Biochemist: The target is a WYL domain-containing protein from Sutcliffiella.

Target sequence: MQRLLQRLHEENKLVDIIYEAHNGTITQRTIQIIKLEATYITAFCYLRNTNRTFKIENMLSVFPHKKIRKIS

Starting minibinder: DEEEDEEDEELFEEQSEEYRRILRSIMRSFRRIRRQKSPRRQARELKALLKSVRRLLEEASEESEWFRQVLRMIIEFLEFWLEEVEEEIAEES

A model of the two together, with the target as the first chain:
Amino acid sequence: MQRLLQRLHEENKLVDIIYEAHNGTITQRTIQIIKLEATYITAFCYLRNTNRTFKIENMLSVFPHKKIRKIS
Amino acid sequence: DEEEDEEDEELFEEQSEEYRRILRSIMRSFRRIRRQKSPRRQARELKALLKSVRRLLEEASEESEWFRQVLRMIIEFLEFWLEEVEEEIAEES
Repeated sequence: MQRLLQRLHEENKLVDIIYEAHNGTITQRTIQIIKLEATYITAFCYLRNTNRTFKIENMLSVFPHKKIRKIS
Repeated sequence: DEEEDEEDEELFEEQSEEYRRILRSIMRSFRRIRRQKSPRRQARELKALLKSVRRLLEEASEESEWFRQVLRMIIEFLEFWLEEVEEEIAEES
């Protein structure tokens, strides 16, 4: 997971995460990674239009936001 | 305004208790796999989990589109994770 986060951060791409909040709710967020740490990331959350800290251990999925492939 | 006292809890679809239970079970598997020190064991467990989640998606064909999309995102992530682990194994060989 950290390797994928690092790659996406280096490419400066939007990232979609599936994240378990502290109340147990599963959320989907679109973020741009600002800083990658060992156990958490700091990212700009587009839904809140603010910076947030996300614990890596609470992520169910991390992948590039719908990368548009050449279609037809 | 967004007076959210929770960490971006603006989920756009309601979650059934069944969906949350399934997703938390997957999270427990993620934590177990992350604690594995052997890349070969990680790969084996990732393959098993990937099969299980793919089966869940097939069984969820008539379920909420939100839930199906979440499962697809998990599958794509598992495929990336497995690929990274397999590259690590190849480098050690």

Structural biologist: The structures and binding effects, however plausible, are computed rather than measured.

Biochemist: The first design changes the binder's D to E at position 8, R to I at 34 and M to N at 73. D8 forms salt bridges with target R29, R48 and R52, R34 grazes target I56 and E57, and M73 contacts target I18 and S61. Does binding survive intact?

Structural biologist: No, it is predicted to weaken. No reliable pose emerges to show why.

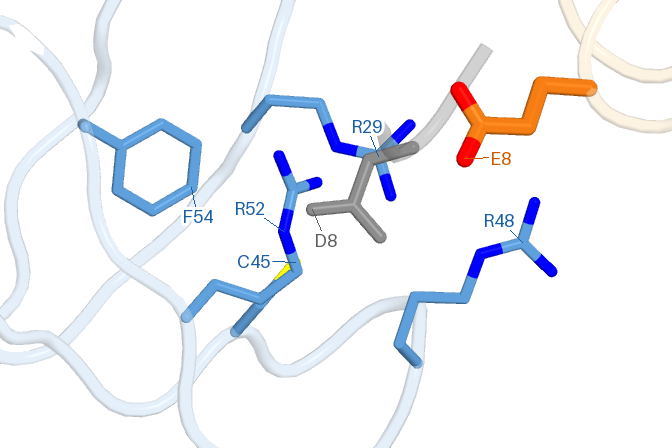
D to E at position 8, overlaid on the earlier pose, with the old side chain gray, the new orange, and target residues including R29, R48 and R52 blue. Each close-up shows one of several predicted models, with close polar atoms joined by dashes; only those that persist from model to model count as bonds in the text.

Biochemist: Take E to Q at position 7, R to L at 31 and F to W at 77. The originals touch target R52, N58, and M1 and S61, respectively. Does this outperform the incumbent?

Structural biologist: No, it is predicted to underperform. Its placement is uncertain, and the starting design stays.

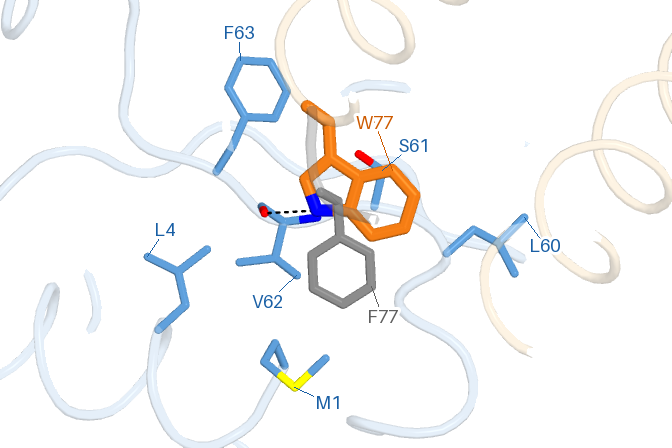
F to W at position 77, near target M1, L4 and S61.

Biochemist: Next come Q to W at position 15, M to S at 73, F to V at 77 and E to Q at 84. Q15 hydrogen-bonds to the target's I26 backbone, while E84 skims its N-terminus. Could the hold tighten?

Structural biologist: No, the modelled hold stays similar, so nothing is kept. In a shifted pose, W15 rests on target I26, S73 adds a hydrogen bond to target S61, and Q84 meets target R3. Gains may offset losses.

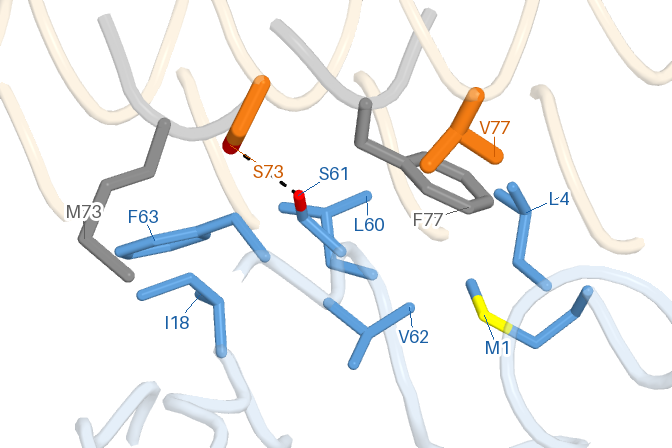
F to V at position 77 and M to S at 73, near target I18, S61 and F63.

Biochemist: Verdict on E to V at position 4, L to N at 11, E to V at 13 and M to R at 27? E4 touches target R48, and M27 lies against target N58, M59 and L60.

Structural biologist: Beneficial, by prediction, and all four are kept. R27 forms a salt bridge with target E20 and a hydrogen bond with N58, still touching L60. Arginine's long stem and charged tip probably suit this partly polar patch, though its contribution isn't isolated.

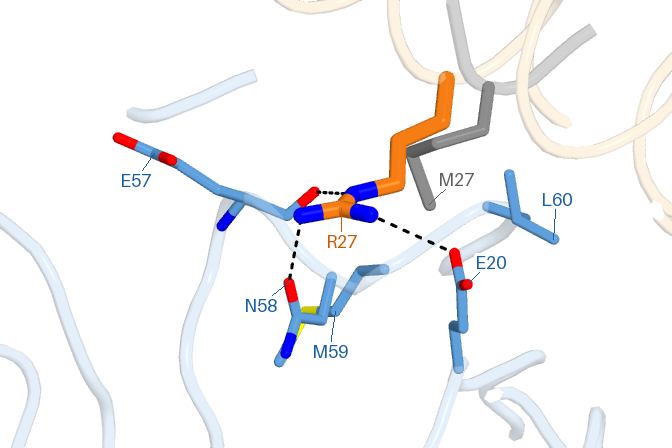
M to R at position 27, near target E20, N58 and L60.

Biochemist: Is binding impaired by F to H at position 77? That ring in helix 3 now sits against target M1, L4, S61 and V62.

Structural biologist: Yes, predicted binding is impaired. H77 hydrogen-bonds to the target's V62 backbone but loses L4. Burying a polar ring among hydrophobic residues may cost more than the bond repays.

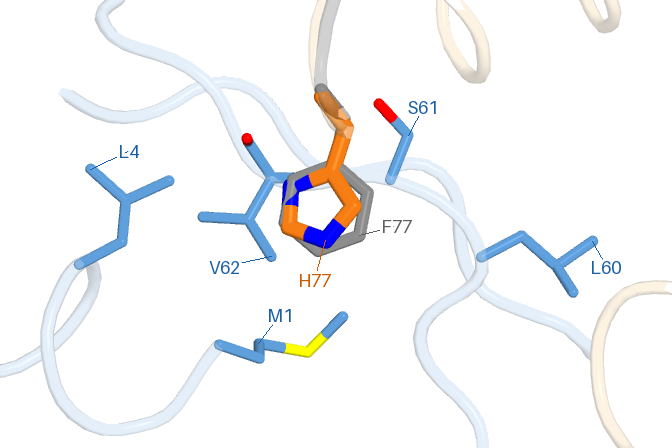
F to H at position 77, near target L4, S61 and V62.

Biochemist: Does binding survive F to L at position 80, where the ring touches target L4, F63 and P64?

Structural biologist: Yes, and it is predicted to improve, making this the incumbent. L80 still meets target L4 and F63, so a smaller hydrophobic side chain may fit more comfortably.

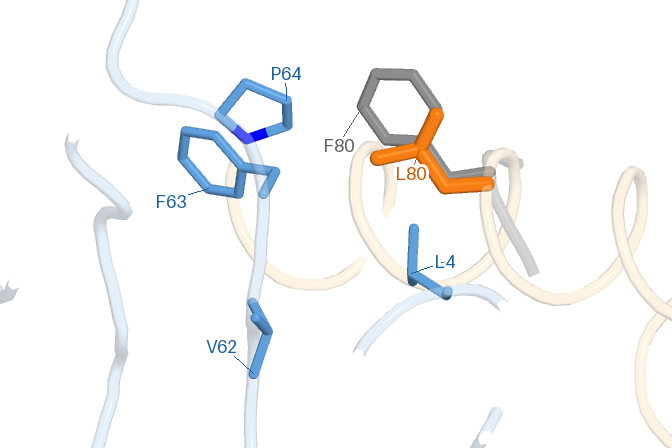
F to L at position 80, near target L4, F63 and P64.

Biochemist: Consider E to R at position 7, Q to N at 15, F to H at 77 and E to L at 91. E7 pairs with target R29 and R52, and E91 with target R3. Does this beat the incumbent?

Structural biologist: No, predicted binding is far worse, with no dependable pose. Removing acids that face arginines plausibly compounds the histidine's penalty.

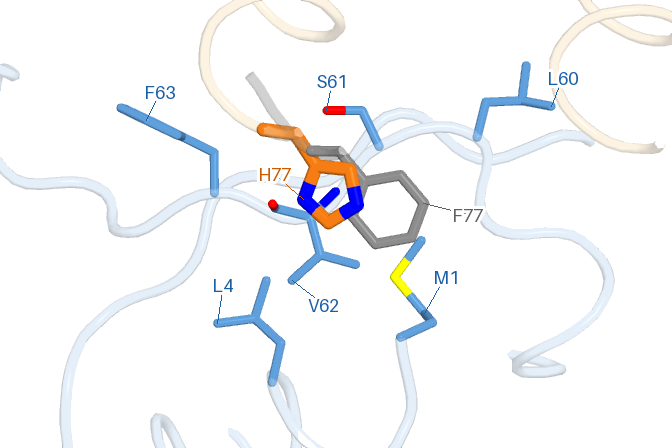
F to H at position 77, near target M1, L4 and V62.

Biochemist: Could R to L at position 34, in helix 1 against target M1, tighten the hold?

Structural biologist: No, a looser hold is expected. L34 still touches target M1, so local contacts don't explain it, although binder E7 loses its bridge to target R29.

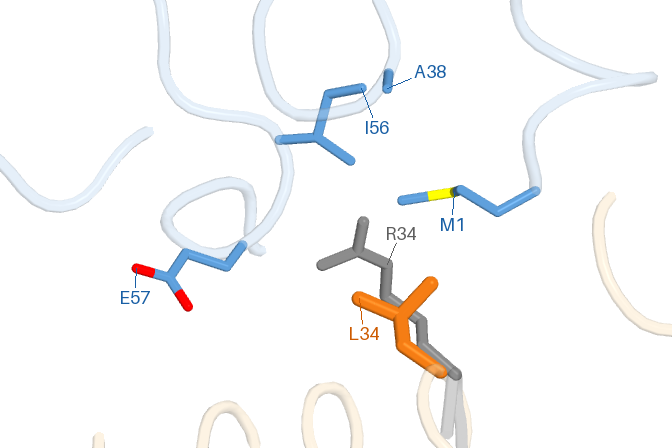
R to L at position 34, near target M1, I56 and E57.

Biochemist: Verdict on Q to M at position 15, R to W at 27, I to F at 74 and E to Q at 76? R27 pairs with target E20, I74 touches target L60, and E76 pairs with target K66 and R69.

Structural biologist: Strongly detrimental in the prediction, with no trustworthy pose. Lost charge pairs and crowding around target L60 are possible causes.

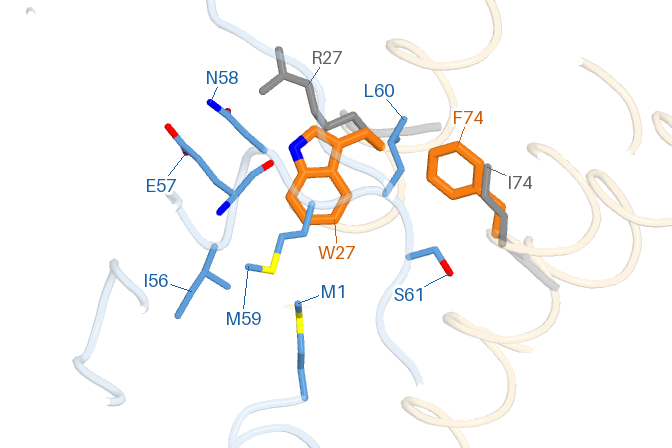
R to W at position 27 and I to F at 74, overlaid on the earlier pose near target N58 and L60.

Biochemist: Is binding impaired by E to R at position 6, a loop residue paired with target R48?

Structural biologist: No, predicted binding is preserved, and the incumbent stays. R6 makes no lasting contact, but binder D5 takes over the bridge, perhaps compensating.

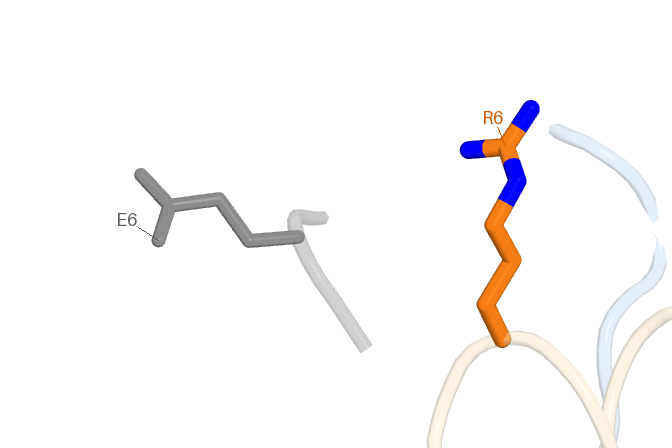
E to R at position 6, with the old binder overlaid on the new pose and no target residue close enough to draw.

Biochemist: Now E to T at position 10, F to R at 30, I to L at 74 and F to W at 77. F30 and I74 both lean on target L60. Does binding survive intact?

Structural biologist: No, it is predicted to weaken sharply. The pose is unresolved, but added charge and bulk may disrupt this hydrophobic cluster.

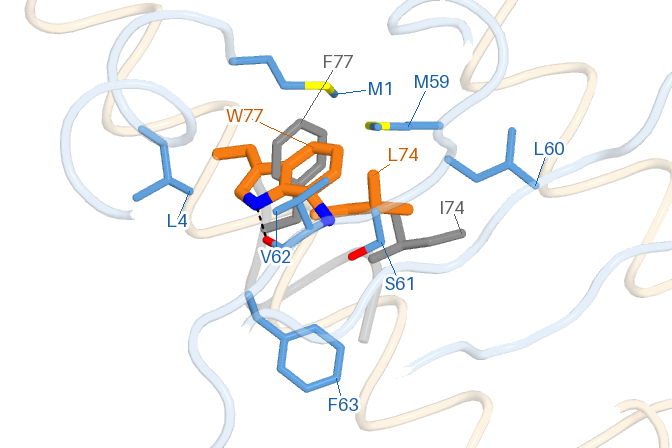
F to W at position 77 and I to L at 74, near target L4, L60 and V62.

Biochemist: Take V to S at position 13, F to V at 30, W to R at 66 and W to Y at 81. The three aromatics touch target L60, I26 and M1, respectively. Does this outperform the incumbent?

Structural biologist: No, its computed binding falls short. Y81 keeps target M1, but V30 and R66 let go of target L60 and I26, which may explain the decline.

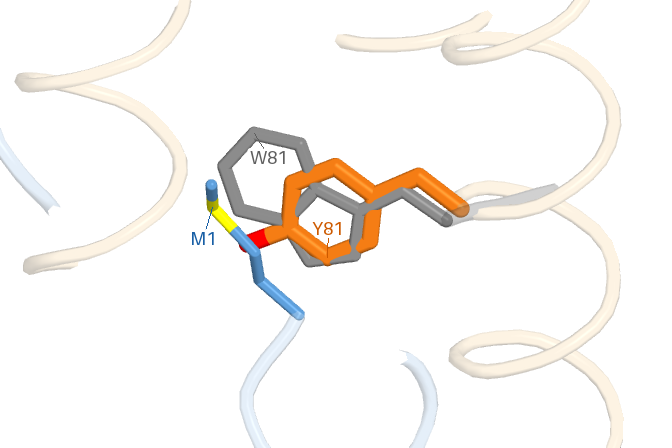
W to Y at position 81, beside target M1.

Biochemist: What about Q to S at position 15, M to N at 73, F to G at 77 and E to V at 84? The originals' target partners include I26, I18, V62 and R3, respectively. Could the hold tighten?

Structural biologist: No, the predicted hold loosens. The pose shifts, S15 loses target I26, and G77 hardly reaches the target. A new hydrogen bond from N73 to target Q28 apparently cannot compensate.

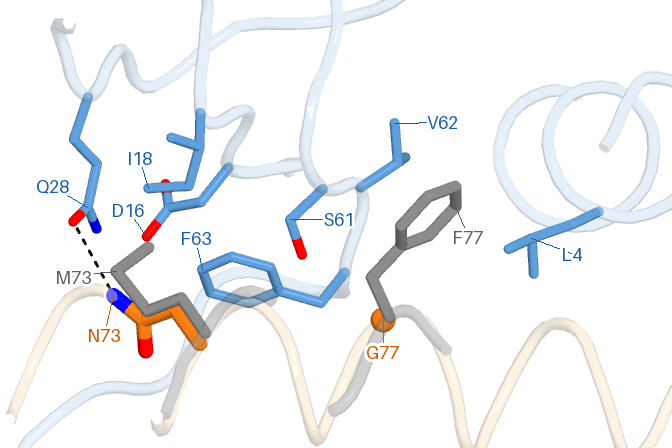
M to N at position 73 and F to G at 77, near target I18, Q28 and S61.

Biochemist: Verdict on F to Q at position 12, F to N at 30 and E to Y at 76? F12 grazes target T25, F30 touches target L60, and E76 meets target F63, K66 and R69.

Structural biologist: Beneficial, as modelled, and all three carry forward. N30 hydrogen-bonds to the target's L60 backbone, while Y76 lies against target F63 and K66. Either satisfying a backbone polar group or adding ring packing could help.

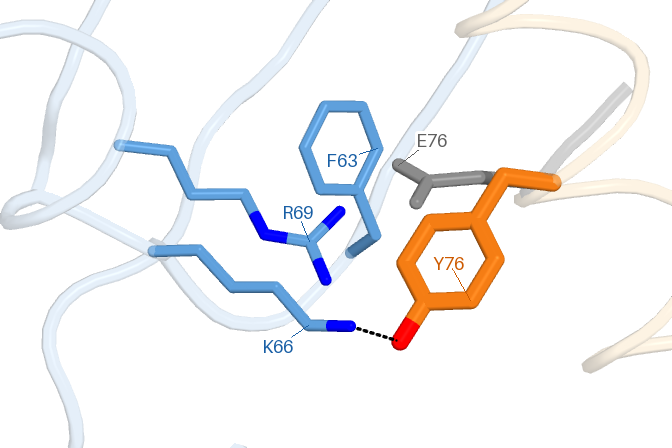
E to Y at position 76, near target F63, K66 and R69.

Biochemist: Is binding impaired by D to N at position 1, E to A at 7, E to K at 63 and F to G at 77? E7 now pairs with target R48, and F77 touches target M1, L4 and L60 through V62.

Structural biologist: Not at all; predicted binding is enhanced, and all four stay. G77 makes little contact, but binder L80 gains target L4 and P64, and binder L23 gains target L60. Removing the ring may let the helices settle, though glycine's earlier appearance in a losing design suggests that context matters.

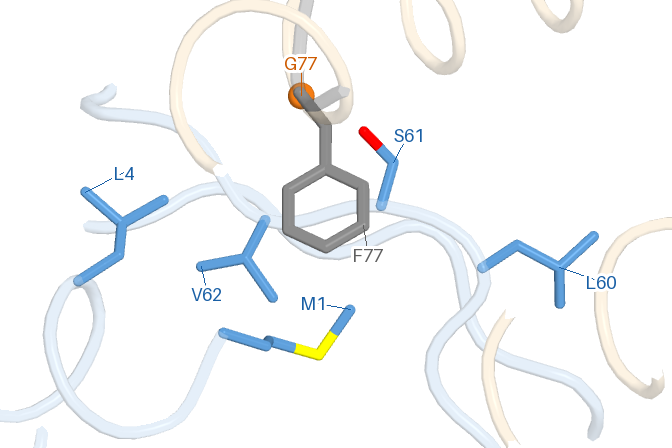
F to G at position 77, near target L4, S61 and V62.

Biochemist: Does binding survive R to V at position 20, R to I at 34 and K to R at 47? Only R34 has substantial contact, with target I56 and E57.

Structural biologist: Yes, it is predicted to stay intact, leaving the incumbent in place. I34 touches target M1 and I56, while binder R35 pairs with target E57, possibly making up for the lost arginine.

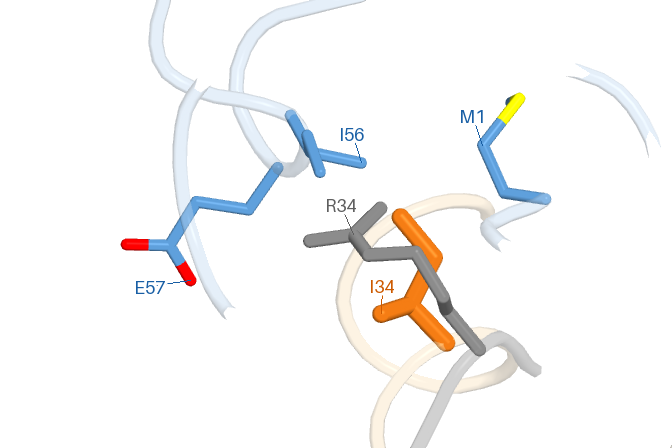
R to I at position 34, near target M1, I56 and E57.

Biochemist: Consider D to R at position 5, Q to W at 15, R to S at 27 and E to R at 88. Q15 holds target I26, R27 pairs with target E20, and E88 grazes target R3. Does this outperform the incumbent?

Structural biologist: No, it is predicted to underperform badly. The pose shifts, W15 disengages, and S27 offers target E20 only a hydrogen bond. R88 sits beside target R3, probably adding repulsion.

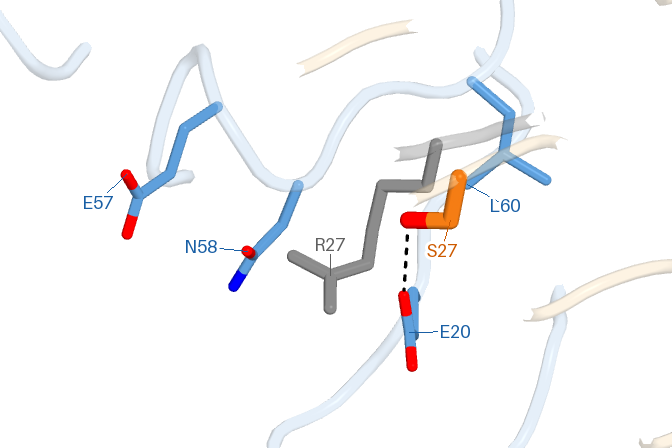
R to S at position 27, near target E20, N58 and L60.

Biochemist: Could E to D at position 3, Q to K at 15 and I to L at 74 tighten the hold? E3 has no steady partner, while Q15 and I74 touch target I26 and L60, respectively.

Structural biologist: No, the modelled hold is much looser. L74 keeps target L60 and adds I18, but the pose shifts and K15 loses target I26. That missing backbone bond may contribute.

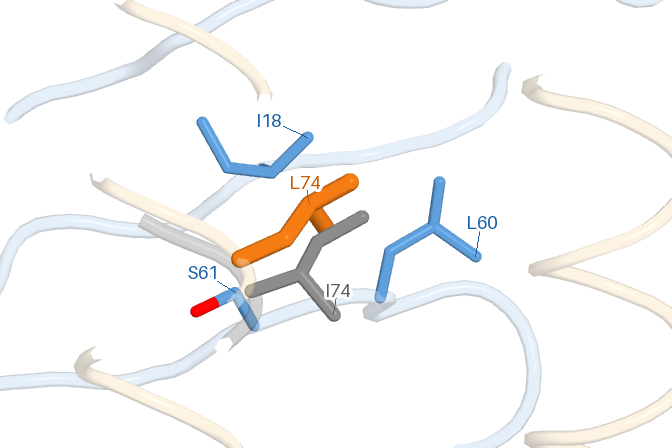
I to L at position 74, near target I18, L60 and S61.

Biochemist: Which design is best overall?

Structural biologist: The incumbent carrying N1, V4, A7, N11, Q12, V13, R27, N30, K63, Y76, G77 and L80. It is predicted to bind far better than the start, with a confidently modelled interface.

Its sequence: NEEVDEADEENQVEQSEEYRRILRSIRRSNRRIRRQKSPRRQARELKALLKSVRRLLEEASEKSEWFRQVLRMIIYGLELWLEEVEEEIAEES

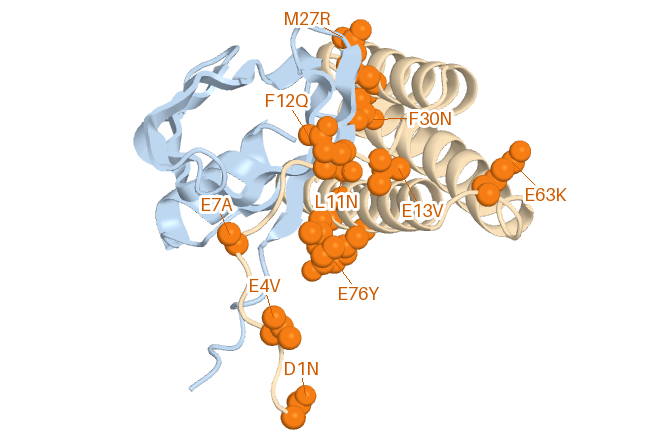
The final complex, with the target pale blue, the binder pale orange and the mutated side chains as orange spheres.

Biochemist: What does this target want from a binder?

Structural biologist: The predictions favor hydrophobic packing on the target's I18, I26, L60 and F63, supplied by binder L23, W66, M73, I74, Y76 and L80, with leucine preferred to phenylalanine at 80. They also favor amides at binder positions 15 and 30 that hydrogen-bond to the target's backbone. Complementary charges complete the interface: binder R27 and R31 pair with target E20 and E57, and binder E84, E87 and E91 with target R3 and R7.

They disfavor histidine at binder position 77 and leucine at 34. Less certainly, since those mutations come in groups, they discourage replacing binder Q15 or R27, or placing positive charge beside target R3.